The target is a histidine kinase from Bacillota.

Target sequence: MTELVNRLVSLARMDEDNVKLSKEPFSLSEAVLDTVSAFAQHIDHQQKRLLTDLPGDLVYYGNEAAIRQLISILMDNAVKYCDPGGVIGVTLRGGKHPTLLVDNSYAAVGGMELDRLFDRFYRGDKARTYGGGFGIGLSIAKAIVEKHRGGIRALRLGDDRIRFQVNL

Starting binder: SFFDIRIGPDPPARVGRLPDGRLVYAILDDDDEPTDEQIEAAPDGTDIRPNSRRARRIFRRHPRLIRRLFRNLAEMLRRAQ

Backbone model:
Amino acid sequence: MTELVNRLVSLARMDEDNVKLSKEPFSLSEAVLDTVSAFAQHIDHQQKRLLTDLPGDLVYYGNEAAIRQLISILMDNAVKYCDPGGVIGVTLRGGKHPTLLVDNSYAAVGGMELDRLFDRFYRGDKARTYGGGFGIGLSIAKAIVEKHRGGIRALRLGDDRIRFQVNL
Amino acid sequence: SFFDIRIGPDPPARVGRLPDGRLVYAILDDDDEPTDEQIEAAPDGTDIRPNSRRARRIFRRHPRLIRRLFRNLAEMLRRAQ
């Protein structure tokens, strides 16, 4: 209940047309590293592997708290849905428009309706496998990315991995 | 071991834990294992050391990220105790 209410409030704040996110320079590489490190022990206890690929120190102009929330949402998703004994990957690529990739082992990826993962409050018989609670989290991630004028999409990698790609 | 990491064009490395609890940064294609003599406290008071010349070069090339990595991992281990 409290977690759902907190997510709903976060969504409402991101949707306000006149709300502007403050943007400042910060290390995106450190933000990714901090978030990944926070999950490392949990992932190891679950007998899963974590691979992280960073471009060196990368400065990004954005809202650091929102971007950290974005990374955390994607990591929570990856950990929850990663197959037993599977691999979680986090890749950051530099450039004018940085790319963040978060992917995990997921043998059921072929049965997913990827375009519906970002729908708010999506919950129906067809979506019961995806879990409506994670639709809210991914909707927050999409809102954060859009406030930074970026894009987010879900992709199938082969037949046994799912990837979330964020272009900032 | 906690996880694997690659920074820029450098080779991938595994952050691992020695039997005595100390952290090590081990390049995955490097057979060298740290001896007790090679293990010293890191600048932030941790016991984390590079286990090879190649690892030391990575530490010099990315000092902020490496320092951040080890601080994060040391904090994680303290909270788990």
């Amino acid at each position: 209940m409290t977690e759902l209410v907190n997510r709903l409030v976060s969504l409402a704040r991101m949707d306000e047309d006149n709300v502007k996110l403050s943007k400042e320079p910060f290390s995106l590489s450190e933000a990714v590293l901090d978030t990944v490190s926070a999950f490392a022990q949990h992932i190891d206890h679950q007998q899963k592997r974590l691979l992280t690929d960073l471009p060196g120190d990368l400065v990004y102009y954005g809202n650091e708290a929102a971007i950290r929330q974005l990374i955390s949402i994607l990591m929570d998703n990856a950990v929850k849905y990663c197959d037993p004994g599977g691999v979680i990957g986090v890749t950051l690529r530099g450039g004018k428009h940085p790319t963040l990739l978060v992917d995990n082992s997921y043998a059921a990826v072929g049965g997913m309706e990827l375009d519906r993962l970002f729908d708010r409050f999506y919950r129906g018989d067809k979506a019961r496998t995806y879990g409506g609670g994670f639709g809210i989290g991914l909707s927050i991630a999409k809102a954060i990315v859009e406030k930074h004028r970026g894009g987010i999409r879900a992709l199938r990698l082969g037949d046994d991995r799912i990837r979330f790609q964020v272009n900032l | 071991s906690f996880f694997d990491i690659r920074i820029g064009p450098d080779p991938p490395a595994r952050v691992g834990r020695l039997p005595d609890g100390r952290l090590v940064y081990a390049i995955l294609d490097d057979d060298d294992e740290p001896t007790d003599e090679q293990i010293e406290a890191a600048p932030d008071g941790t016991d984390i050391r590079p286990n090879s010349r190649r690892a030391r070069r990575i530490f010099r090339r990315h000092p902020r990220l490496i320092r951040r990595l080890f601080r994060n991992l040391a904090e994680m281990l303290r909270r788990a105790q």

Every structure and every effect on binding described here comes from computation, not experiment.

## Variant 1: F3H/N72F

In the starting binder, our first parent, F3 on the first strand rests against target A40 and L50, while N72 on the second helix hydrogen-bonds to target D34 and touches S37. The predicted affinity conferred by F3H/N72F trails the parent's by far. The binder shifts: H3 hydrogen-bonds to target D44 and the L50 backbone, and F72 meets target S37, A40 and L50. These gains probably cannot repay the helix's lost contacts with target S29, E30 and D34.

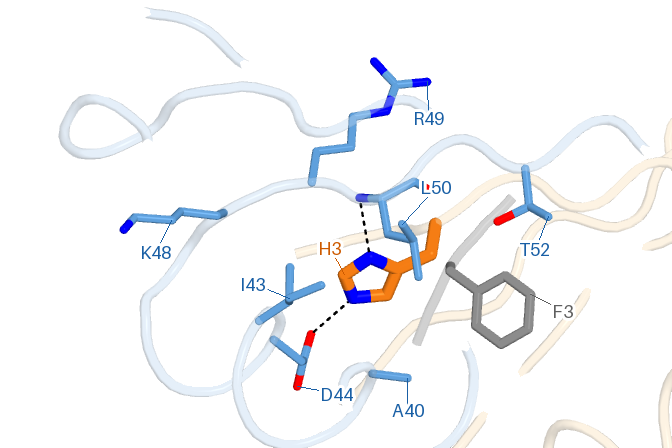
F3H, with the old side chain gray, the new one orange, and target residues including A40, D44 and L50 blue. Here and below, any dashes link polar atoms that lie close in one sampled model; a bond that most other predictions lack is treated as absent in the text.

## Variant 2: F3W/D4P

Next to F3, binder D4 forms backbone hydrogen bonds with target L50 and T52 and a salt bridge with R49. The model's output for F3W/D4P is severely impaired binding. No reliable pose emerges. Proline lacks the amide hydrogen used in strand pairing, a plausible cause, though tryptophan's bulk may contribute.

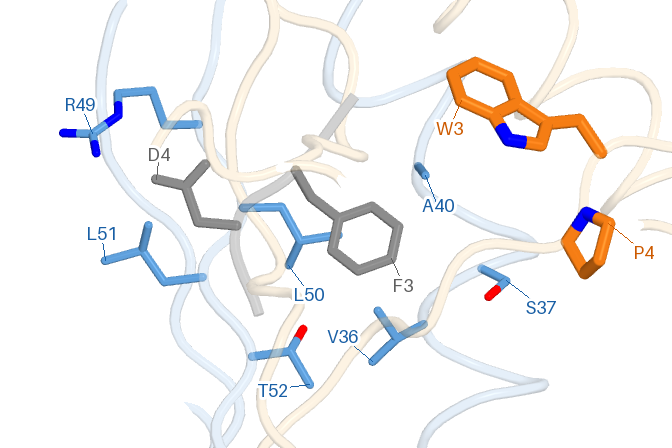
F3W/D4P overlaid on the parent's pose, near target A40, R49, L50 and T52.

## Variant 3: F3W/D4V

The same binder residues change, both of which contact target L50. Computed affinity following F3W/D4V turns out much lower, and the binder's placement is uncertain. Valine suits strands, so the trouble may be the missing negative charge, the tryptophan, or both.

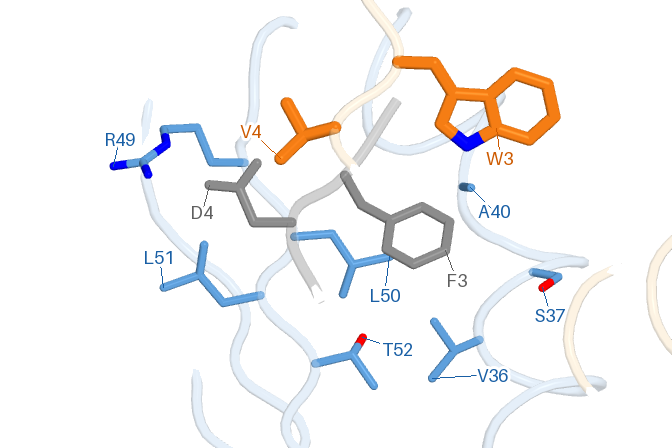
F3W/D4V overlaid on the parent's pose, near target R49, L50 and L51.

## Variant 4: F3M/R17Q

Binder F3 lies against target A40 and L50; R17, on the binder's second strand, has no lasting target contact. With F3M/R17Q, the binder's predicted hold tightens, and this variant becomes the parent. M3 keeps the L50 contact, and binder F2 and L65 now reach target Q41 and L33, respectively. Flexible methionine may fit this nonpolar patch better than a ring, although a contribution from Q17, still off the interface, cannot be excluded.

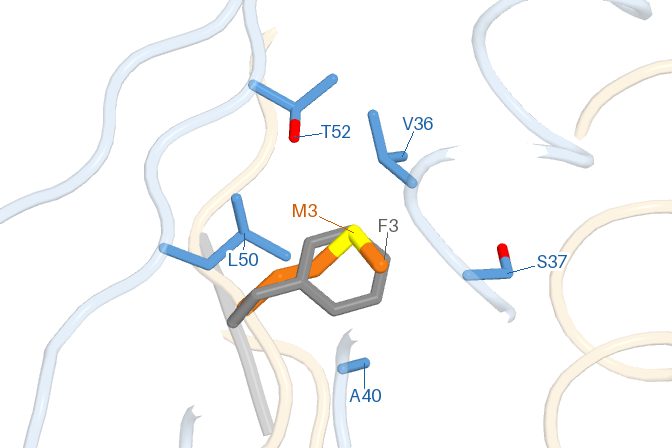
F3M beside target S37, A40 and L50.

## Variant 5: R6S/R68S

Binder R6 pairs its backbone with target T52 and L54 and forms a salt bridge with D53; binder R68, on the second helix, bridges to target E30 and D34. In the model, R6S/R68S seems to bind less strongly than the parent. S6 preserves the strand pairing and S68 hydrogen-bonds to target D34, but the salt bridges disappear. Short, neutral serines likely complement this acidic surface poorly.

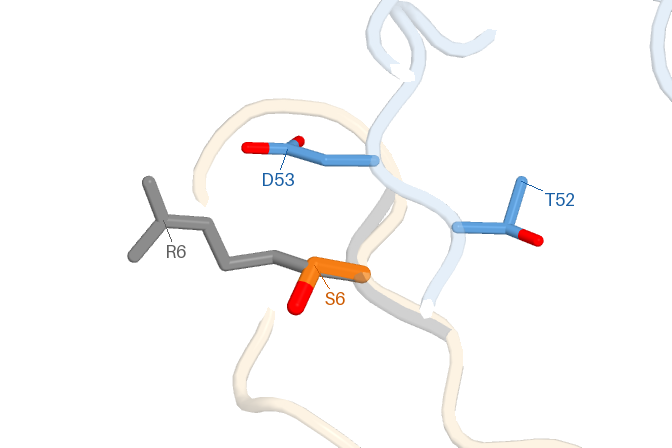
R6S beside target T52 and D53.

## Variant 6: F2R/R6K

On the binder's first strand, F2 touches target Q41 and R6 engages target D53. The affinity predicted for F2R/R6K falls far below the parent's. The model settles on no clear arrangement. Lysine retains the charge, so arginine's shape at position 6 or phenylalanine at position 2 may matter.

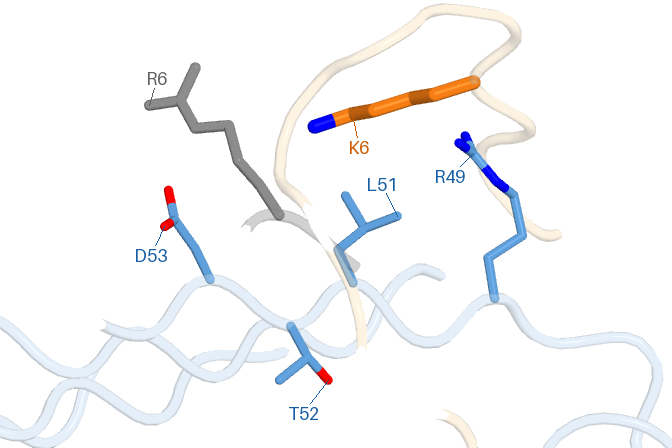
R6K overlaid on the parent's pose, near target L51, T52 and D53.

## Variant 7: G8L/L65H

Binder G8, in a loop, makes a backbone hydrogen bond with target L54, and helical L65 nestles among target S29, E30, L33, L54 and G56. For G8L/L65H, the model reports greatly weakened binding, with no dependable pose. Leucine may restrict a loop that needs glycine's freedom, or polar histidine may suit the patch around target L33 poorly.

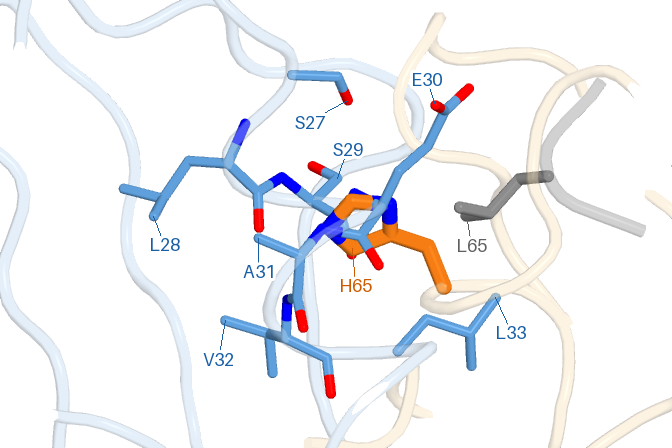
L65H overlaid on the parent's pose, near target S29, E30 and L33.

## Variant 8: M3W/I7F

Binder M3 contacts target L50, while I7, on the same strand, only grazes target L54, P55 and G56. Predicted affinity after M3W/I7F turns out lower. Yet W3 spreads across target L33, V36, S37, A40 and L50 and hydrogen-bonds to T52, and F7 presses against target L54. Binder M76 loses contact with target A40, suggesting that the added bulk crowds the binder's helix.

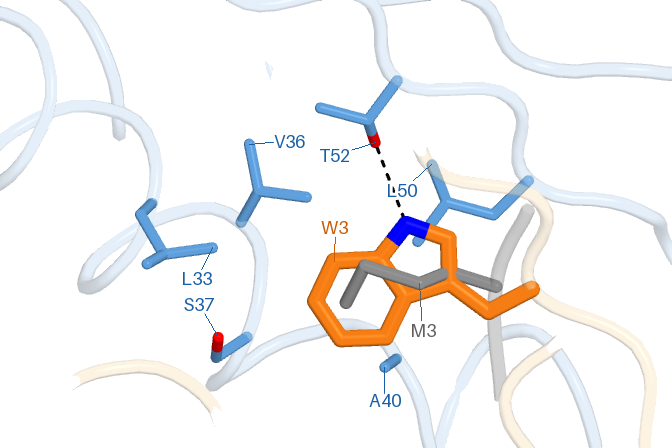
M3W among target L33, V36, S37, A40, L50 and T52.

## Variant 9: R6A/I7V

These substitutions shorten binder R6, the partner of target D53, and I7, which skims target L54 through G56. With R6A/I7V, the modelled hold loosens sharply, leaving no well-defined complex. Backbone pairing may need support from these side chains.

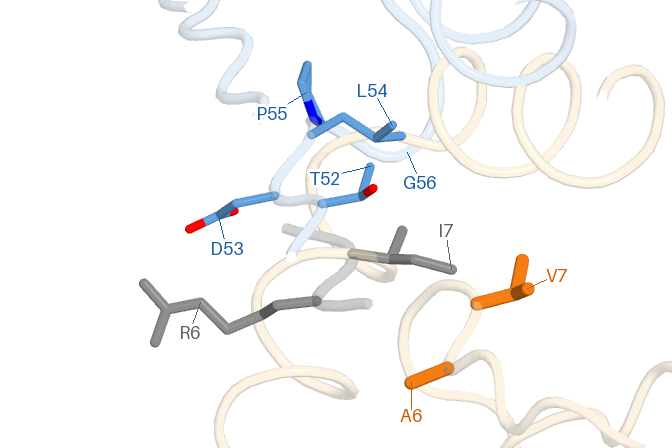
R6A/I7V overlaid on the parent's pose, along target T52 through G56.

## Variant 10: F2H/L77F

Binder F2 leans on target Q41, which L77 of the binder's second helix just brushes. F2H/L77F appears, by prediction, to bind far less strongly than the parent. Its position on the target is unresolved, and the modest original contacts do not explain so large a loss.

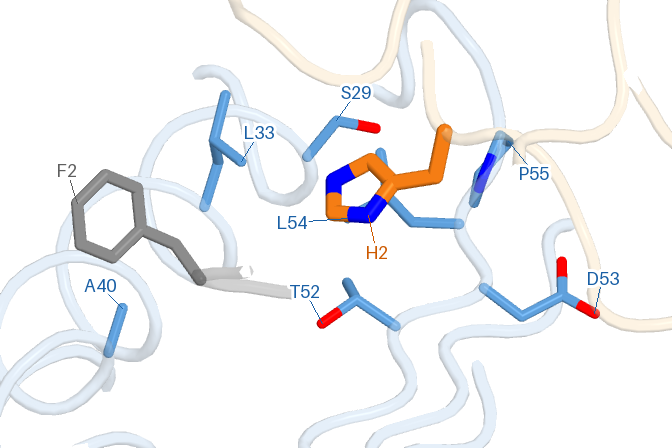
F2H overlaid on the parent's pose, with target L33, A40 and T52 through P55.

## Variant 11: D10E/A42S

Binder D10 and A42 sit in loops, neither in steady contact with the target. Computed affinity following D10E/A42S turns out much higher, and this variant becomes the parent. Neither new residue engages the target, and binder F2 loses its contact with target Q41. The contacts do not explain the gain; an indirect effect on the binder's conformation is possible.

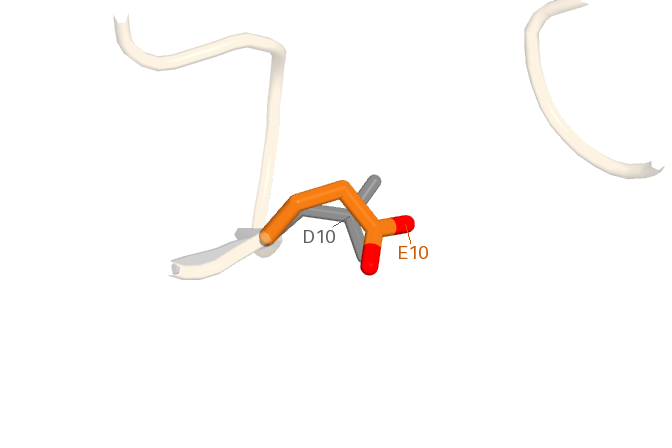
D10E, with no target residue close enough to be drawn.

## Variant 12: M3N/D4M

In this parent, M3 touches target S37 and L50, while D4 pairs with the target strand and lies against its L51. The predicted affinity conferred by M3N/D4M lags far behind the parent's. No trustworthy pose results. Asparagine may be too polar for target L50, and methionine removes a negative charge near target R49.

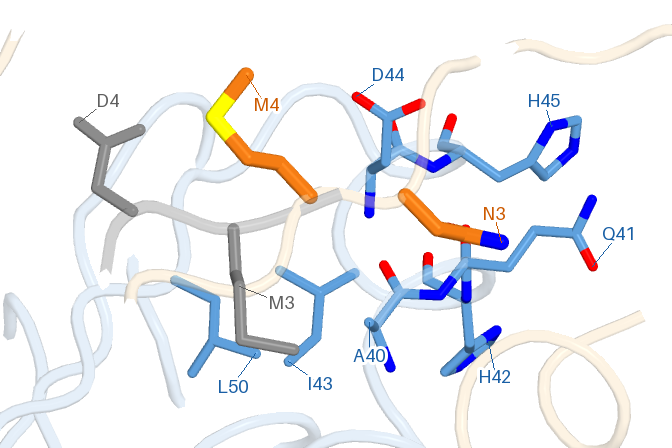
M3N/D4M overlaid on the parent's pose, near target A40, D44 and L50.

## Variant 13: D4E/L65I

Binder D4 pairs with target L50 and T52, and binder L65 covers target S29, E30, L33 and G56. The model gives essentially unaltered binding for D4E/L65I, so the parent stays. Both new residues keep those contacts, and E4 adds a salt bridge to target R49 without evident net benefit. Conserving the acid and the aliphatic side chain probably explains the tolerance.

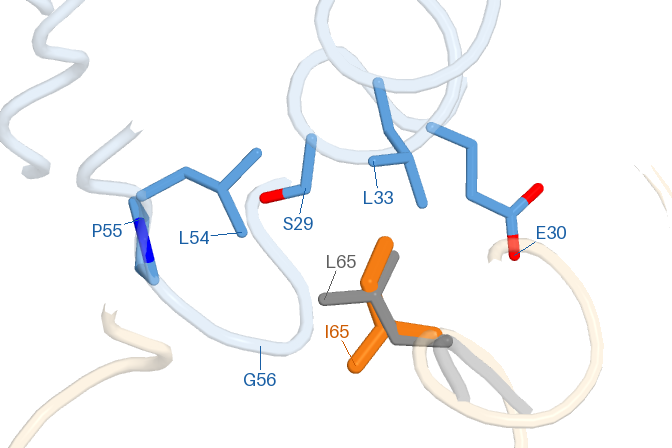
L65I beside target S29, E30, L33 and G56.

## Variant 14: F2Y/L69K

Binder F2 now only skims target A40 and L50, while L69, on the second helix, sits against target L33. With F2Y/L69K, the predicted hold slackens greatly, and no binding mode is clear. Placing a charge against leucine is the likelier cause, though tyrosine's effect is not isolated.

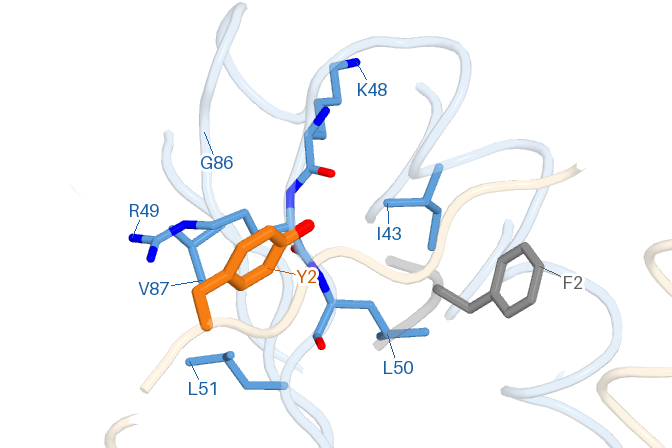
F2Y overlaid on the parent's pose, near target I43, R49 and L50.

## Variant 15: F2Q/R64Y

Binder F2 lightly touches target A40 and L50, and helical R64 forms a salt bridge with target E30. It seems from the model that F2Q/R64Y binds much more weakly than the parent. The binder cannot be placed with confidence. Tyrosine cannot supply the salt bridge, and losing the nonpolar ring at position 2 may add to the cost.

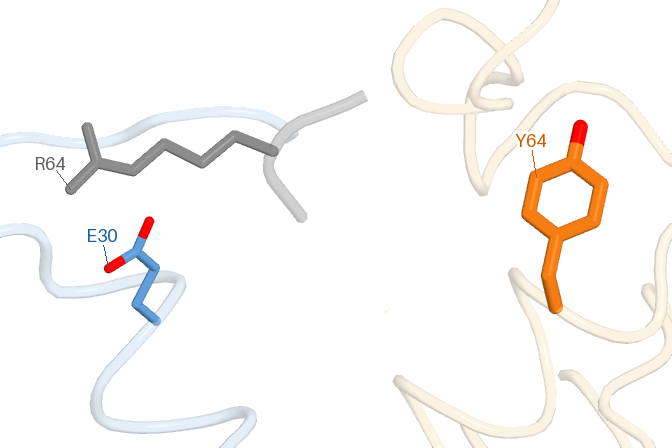
R64Y overlaid on the parent's pose, beside target E30.

## Variant 16: D4I/I7F

Binder D4 runs alongside target L50 through T52, and I7 brushes target L54 and G56. The computed affinity of D4I/I7F falls far short of the parent's, without a convincing pose. Every variant lacking an acid at position 4 fares badly, suggesting that the charge matters, but I7F also appears in an earlier loss.

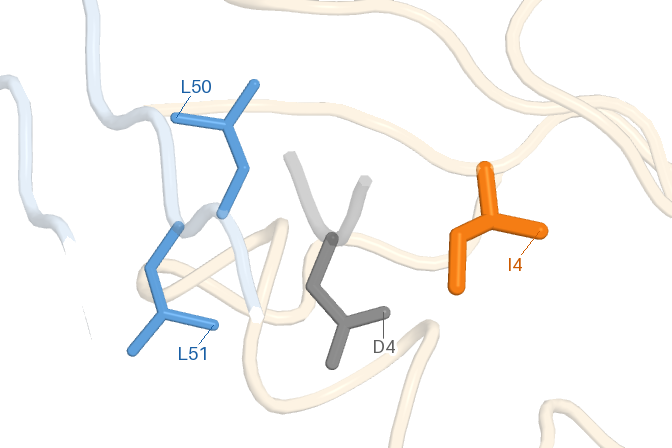
D4I overlaid on the parent's pose, beside target L50 and L51.

## What the target wants

The best design by prediction is variant 11, which carries F3M/D10E/R17Q/A42S and is expected to bind far better than the start.

Final binder: SFMDIRIGPEPPARVGQLPDGRLVYAILDDDDEPTDEQIEASPDGTDIRPNSRRARRIFRRHPRLIRRLFRNLAEMLRRAQ

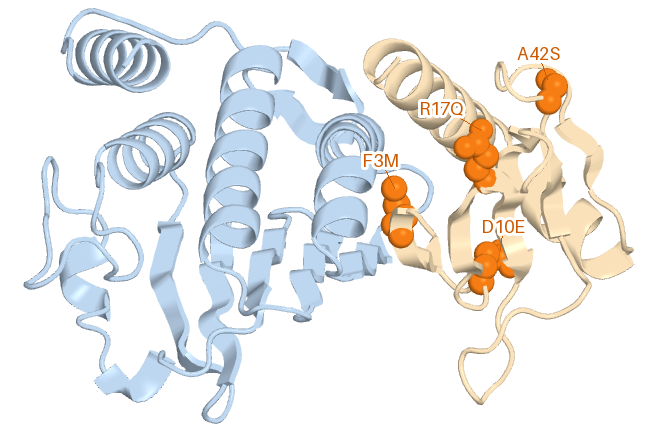
The final complex, with the target pale blue, the binder pale orange, and the side chains changed by F3M/D10E/R17Q/A42S as orange spheres.

The predictions favor a binder whose backbone at positions 4, 6 and 8 pairs with target L50, T52 and L54. Along this stretch they prefer a flexible, medium-sized nonpolar residue at 3, an acid at 4, arginine at 6 and glycine at 8.

On the binder's second helix, they favor aliphatic residues at 65 and 69 against target L33, and arginines at 64 and 68 facing the acidic patch of target E30 and D34. Binder N72 adds a hydrogen bond to target D34, and M76 covers target A40 and Q41. The binder's loop pair E10 and S42 is worth keeping, although its benefit is unexplained.

The predictions disfavor proline in the pairing strand, large rings at binder positions 3 and 7, polar residues at nonpolar contacts, and replacing F2 or the interface arginines. Because all substitutions come in pairs, each single-position preference remains an inference.